Biochemist: The target is acetolactate synthase from Blattabacterium cuenoti.

Target sequence: MKQKKFRIRVVGENDNRLLSRILIILNRKNLKILYIHGDMNIKNNLKNEHQYIIDLECFKEQLIQIKKLIEKLIGIICISYHHQPLLMKEPIKNI

Starting minibinder: MSEKIKEVLKEAEDGEEVKVYESPSGKLRIYVEQEKEENTVRVGFYFKNEDDEREIYVSFNRDIASDTLISFVENVVEEFEKEEEEEQ

Modelled complex:
Amino acid sequence: MKQKKFRIRVVGENDNRLLSRILIILNRKNLKILYIHGDMNIKNNLKNEHQYIIDLECFKEQLIQIKKLIEKLIGIICISYHHQPLLMKEPIKNI
Amino acid sequence: MSEKIKEVLKEAEDGEEVKVYESPSGKLRIYVEQEKEENTVRVGFYFKNEDDEREIYVSFNRDIASDTLISFVENVVEEFEKEEEEEQ
């Protein structure tokens, strides 16, 4: 089995502790974290929600485990993920 | 910690990493820097285990409120310290 790149999108309540708890979970699982971005300052957000993007490289079984841990946190509104296929860069060679 | 974070947001040069926290055990170190070309601020977390160190970077838009960023960093420290106590 091969590790794959995934993007997790998390929507949560306006709670500054939510991302910190997610970070601690990710660190505890010793996963390869490619990218994390927090959007905690949405000026025109009528719902007053926070959004986080987390890019991981892991086995799908690890992703499922992480998703289950995160969605149990108080303040999670929704969580989704999708597989980001490796960007296929054809080697540009002299043909 | 909070004063150093505010200083980074106001005065730091682009790409200058500023250490804002180190745990008494040395197992967690936190740095903040501005990435002006990307319009982000980046927080770097160094977690040290017995034989390993790893880095986790979290980015935010540069317009993030200073109190929000400070609260996030303080919350990570709090969660880390709680987990260390539970491991003892």

Structural biologist: Every structure and outcome we discuss is a computed prediction, not an experimental measurement.

Biochemist: What does T40E+F80W do to the starting binder?

Structural biologist: It is predicted to be advantageous, and both mutations stay. Strand residue T40 has no steady contact, while E40 grazes the target's Y35, H37 and P91. Helix position 80 brushes target I24 with either ring. Such light contacts don't explain the gain.

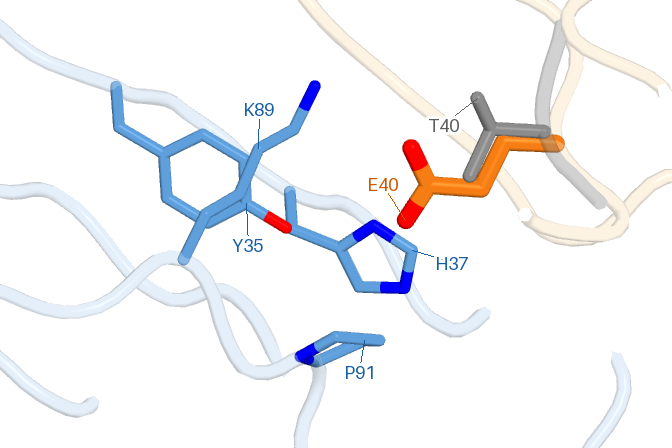
T40E with the old side chain in gray, the new in orange, and target Y35, H37, K89 and P91 in blue. Each close-up shows one of several predicted models, with close polar atoms joined by dashes; the text follows the consensus of the predictions, so the two can differ.

Biochemist: And adding E55I+Y57N?

Structural biologist: Predicted binding is improved, so both carry forward. On this binder strand, position 55 still lacks a steady partner and 57 still skims target I36, leaving the cause unclear.

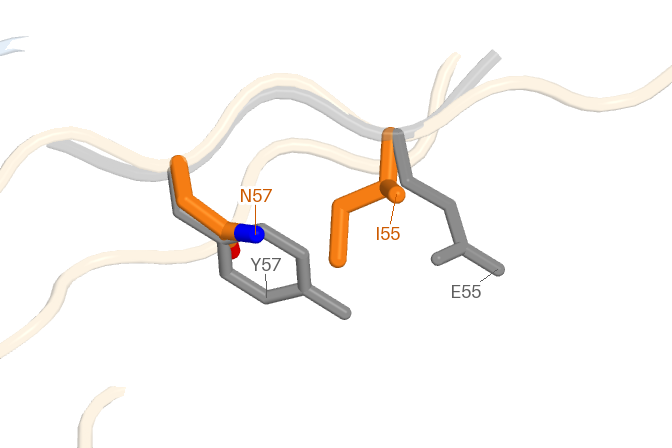
E55I+Y57N, with no target residue close enough to draw.

Biochemist: What about R54N+I56V?

Structural biologist: It is predicted to bind worse than the best design so far, and is dropped. R54 hydrogen-bonds to target N30 and the backbone of N27 and L31; the shorter asparagine reaches only N27. Along the same strand, valine keeps isoleucine's contacts with target L23 and I33 but loses N27. Reach may matter at either position.

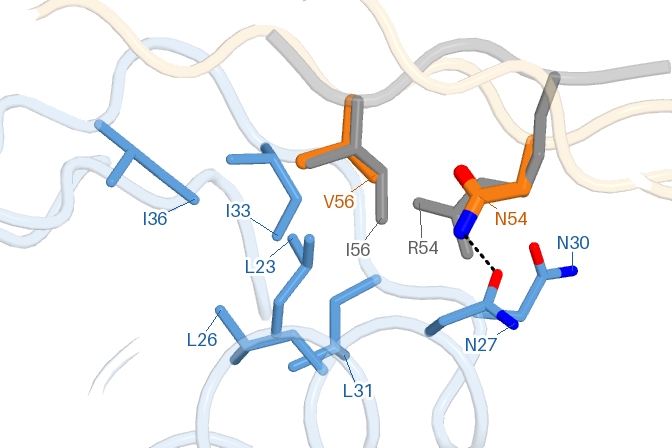
R54N+I56V near target L23, N27, N30, L31 and I33.

Biochemist: How does E50K+E83D fare?

Structural biologist: It is computed to be favorable and becomes the best design so far. Loop position 50 has no steady contact either way. Helix residue D83, like glutamate, lies against target I24 and forms a salt bridge with R28. Elsewhere, binder F47 gains contact with target L23, and binder N49 hydrogen-bonds to target N27. Those adjustments may help, but neither mutation can be credited alone.

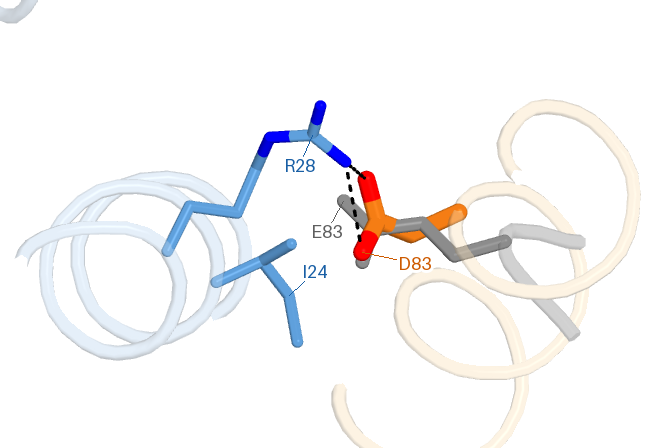
E83D beside target I24 and R28.

Biochemist: What happens with F72R+E79K?

Structural biologist: Predicted binding is much weaker, so neither helix mutation stays. F72 rests against target L19 and S20, whereas arginine turns to N16 and H50. Lysine at 79 touches target I24 but gives up the salt bridge to R21. Losing both nonpolar packing and charge pairing plausibly explains the decline.

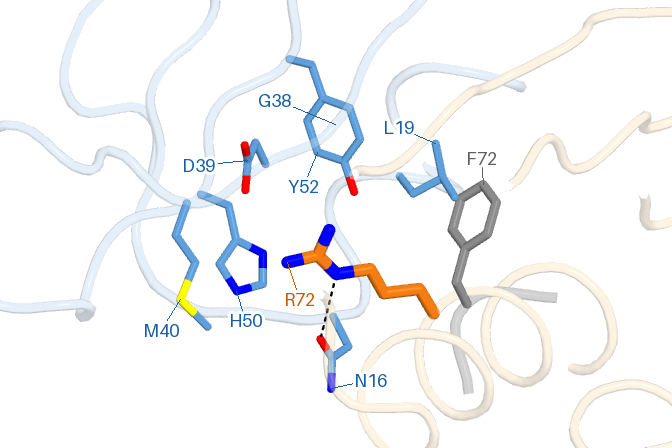
F72R among target N16, L19, M40 and H50.

Biochemist: And F60Y+E87K?

Structural biologist: That design is predicted to be highly damaging and is discarded. Strand residue F60 contacts target L19, G38 and M40. Tyrosine loses L19, perhaps because its hydroxyl suits that greasy spot poorly. Reversing the charge at helix position 87 also removes a salt bridge to target R28.

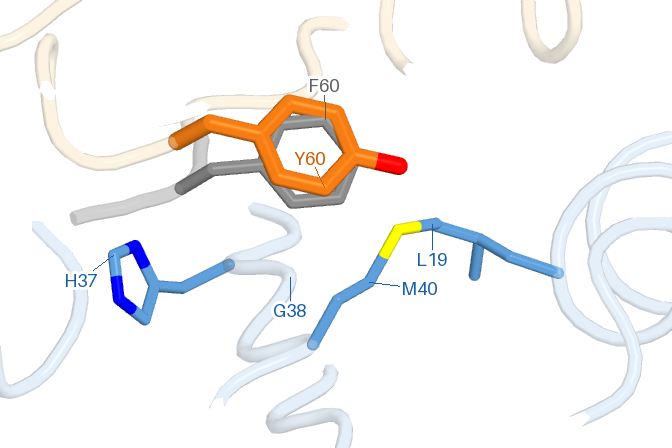
F60Y near target L19, H37, G38 and M40.

Biochemist: What about T68E+W80F?

Structural biologist: Predicted binding is reduced, so T68 and W80 remain on the binder's helix. Threonine leans on target M40, while glutamate finds no steady partner, possibly because its charge is ill suited to methionine. Either ring at 80 contacts target I24, though that reversal could still contribute.

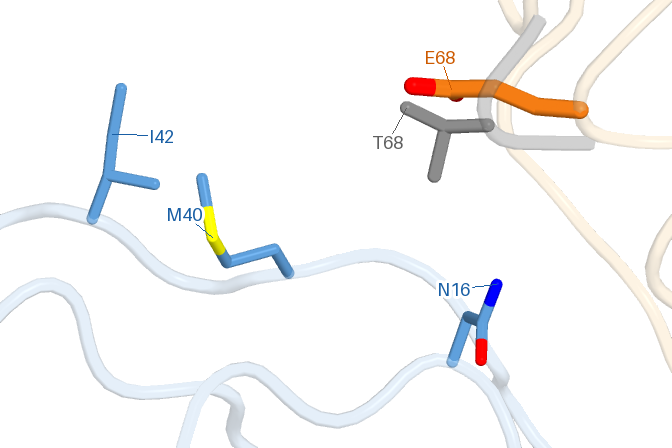
T68E near target N16, M40 and I42.

Biochemist: How does F47L+D63M do?

Structural biologist: It is predicted to bind far worse and is set aside. Strand residue F47 spans target L23 and N27; leucine only grazes N27, suggesting it is too small to replace the ring. Loop position 63 also loses a faint contact with target K43.

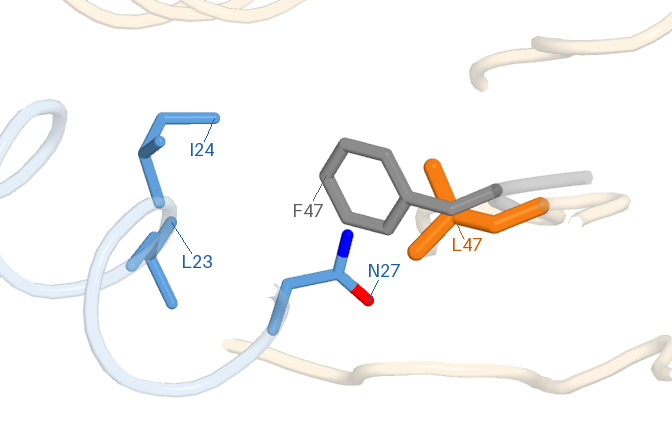
F47L beside target L23, I24 and N27.

Biochemist: And N49H+I56G?

Structural biologist: The pair is computed to be very unfavorable and isn't kept. Loop position 49 trades its hydrogen bond to target N27 for contact with N30 and K32. Glycine removes the side chain that meets target L23, N27 and I33, and merely brushes I36. The binder shifts position, possibly for want of that anchor.

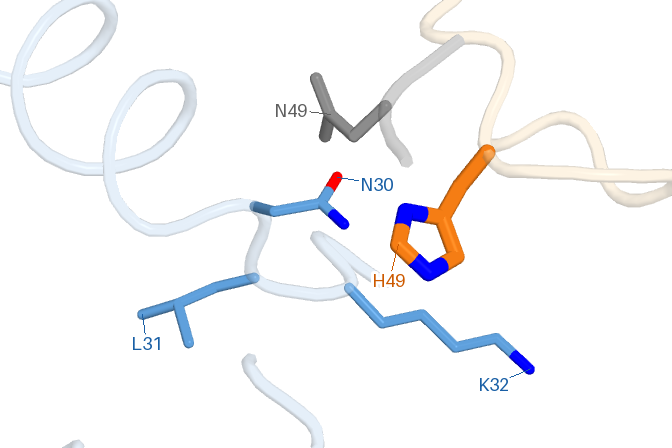
N49H near target N30, L31 and K32, with the old binder laid onto the new pose.

Biochemist: What does F45L+N57R do?

Structural biologist: Predicted binding is greatly reduced, and both strand mutations are dropped. F45 sits against target L23, which leucine scarcely reaches. Position 57 skims target I36 before and after, so the missing ring is the likelier cause, though it isn't isolated.

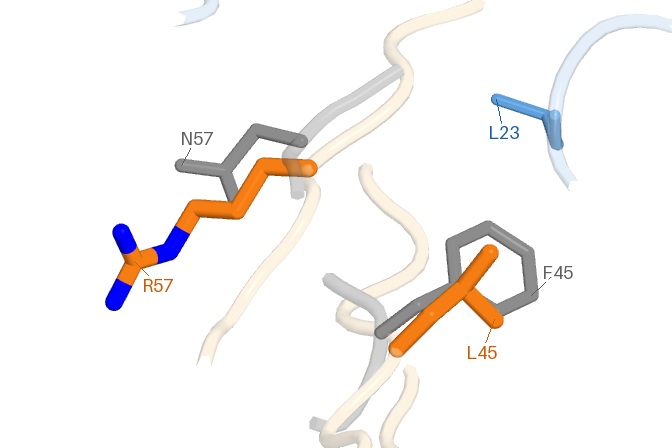
F45L+N57R with target L23.

Biochemist: What about F47T+E79M?

Structural biologist: It is predicted to be severely damaging, so neither stays. Threonine loses the ring's contacts with target L23 and N27. Methionine spreads across target R17, S20, R21 and I24, but cannot form glutamate's salt bridge to R21. The wider contact apparently doesn't offset these losses.

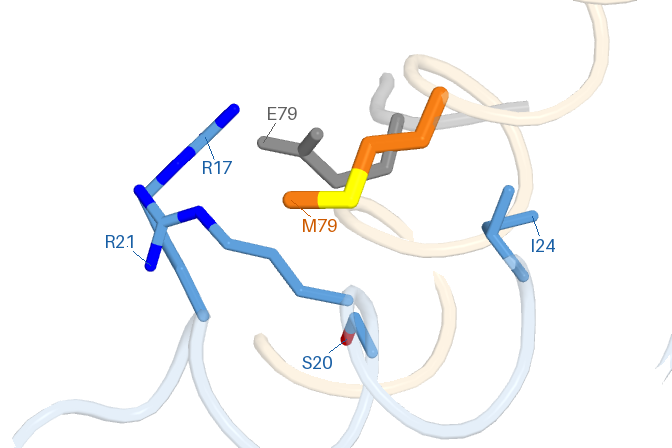
E79M among target R17, S20, R21 and I24.

Biochemist: And F47M+T68S?

Structural biologist: This design is predicted to bind much worse and is discarded. Methionine retains target N27 but loses L23, while serine, lacking threonine's methyl group, hardly meets target M40. Thinner nonpolar packing at either site could be responsible.

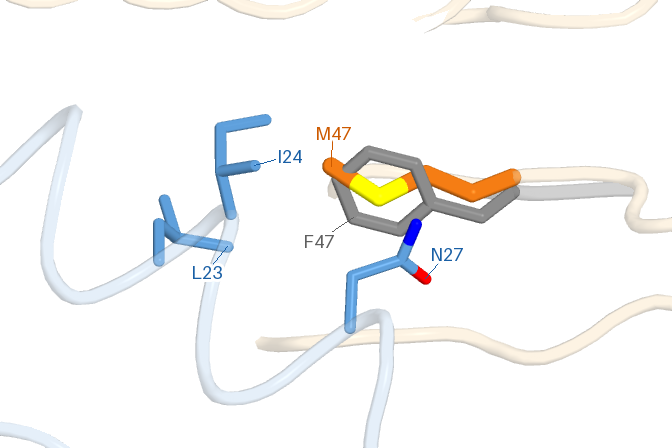
F47M beside target L23, I24 and N27.

Biochemist: How does R54E+S71T fare?

Structural biologist: Predicted binding is far weaker, and the pair is dropped. R54 hydrogen-bonds to the backbone of target K29 and L31. Glutamate cannot donate to backbone carbonyls and only brushes that region. This probably outweighs the closer contact that threonine at helix position 71 makes with target N16.

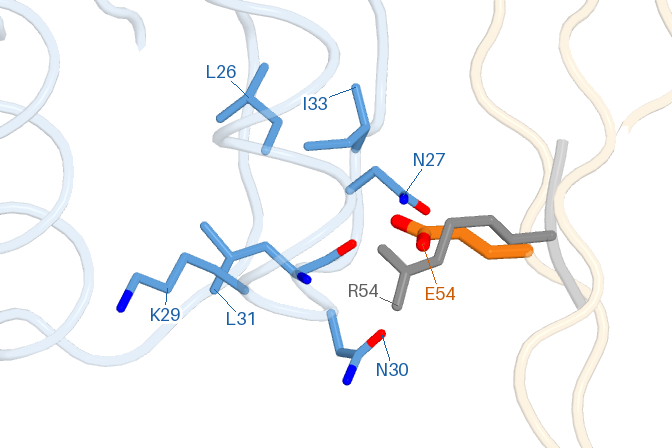
R54E near target N27, K29, N30 and L31.

Biochemist: What happens with V58T+E79R?

Structural biologist: It is computed to be strongly unfavorable and isn't retained. Arginine still touches target R21, but like charges now replace a salt bridge, suggesting repulsion. Strand position 58 keeps contact with target I36, although a hydroxyl beside that nonpolar residue may also cost something.

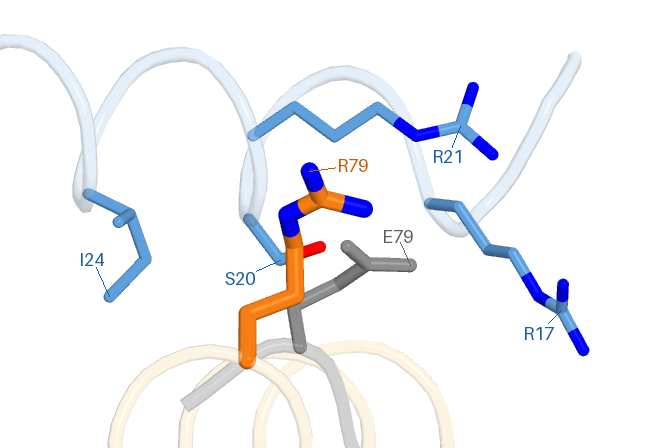
E79R among target R17, S20, R21 and I24.

Biochemist: And F47L+N61T?

Structural biologist: Predicted binding is sharply reduced, so both are dropped. Leucine again loses target L23 and only grazes N27, while strand position 61 skims target H37 and G38 either way. The same result with a different companion mutation points toward the lost ring.

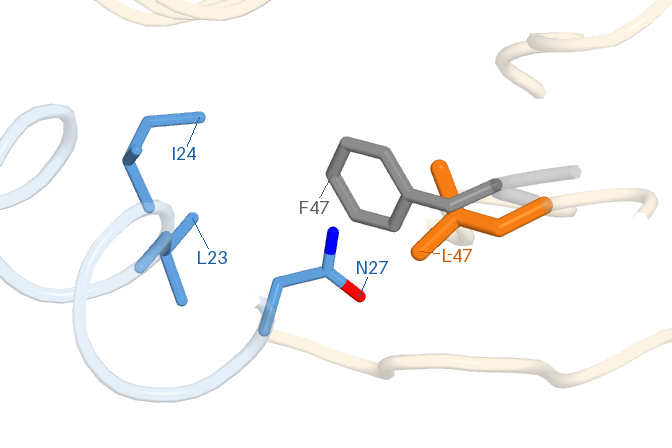
F47L with target L23, I24 and N27.

Biochemist: What about I56T+E87N?

Structural biologist: It is predicted to bind worse and is set aside. The smaller, more polar threonine keeps target L23 and I33 but loses N27. Neutral asparagine touches target R28 without glutamate's salt bridge. Either loss could matter.

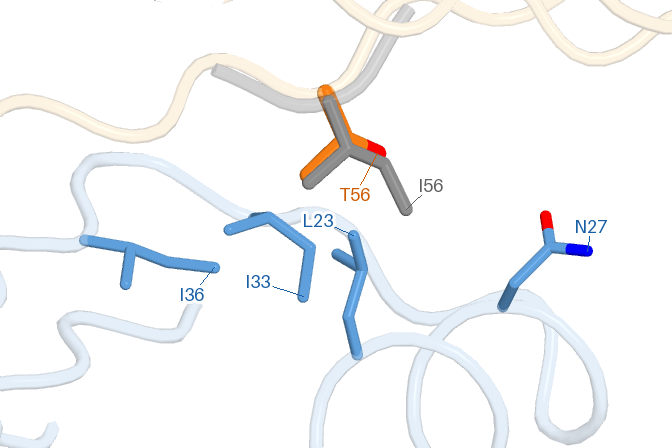
I56T near target L23, N27, I33 and I36.

Biochemist: Which design is best overall?

Structural biologist: The one carrying T40E+E50K+E55I+Y57N+F80W+E83D. It is predicted to bind far better than the start, and its interface is modelled with confidence.

Final sequence: MSEKIKEVLKEAEDGEEVKVYESPSGKLRIYVEQEKEENEVRVGFYFKNKDDERIINVSFNRDIASDTLISFVENVVEEWEKDEEEEQ

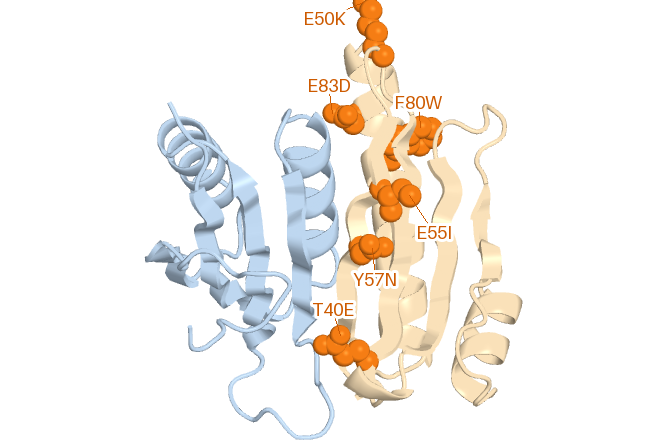
The final complex, with the target pale blue, the binder pale orange and side chains that differ from the start as orange spheres.

Biochemist: So what does this target want from a binder?

Structural biologist: Because the mutations come in pairs, individual preferences are inferences. The predictions favor a nonpolar core over target L19 and L23: phenylalanines at binder positions 45, 47, 60 and 72, with isoleucine at 56 extending to target N27 and I33. Around that core, binder V58, T68 and W80 meet target I36, M40 and I24, respectively, while binder S59 pairs backbone to backbone with target I36 and G38.

They also favor a long hydrogen-bond donor, arginine, at binder position 54, and acidic side chains facing the target's arginines: binder E78 with R17, E79 with R21, and D83 and E87 with R28. They argue against replacing the core rings with smaller or more polar groups, shortening the side chains at 54 or 56, and neutralizing or reversing the charges at 79 and 87.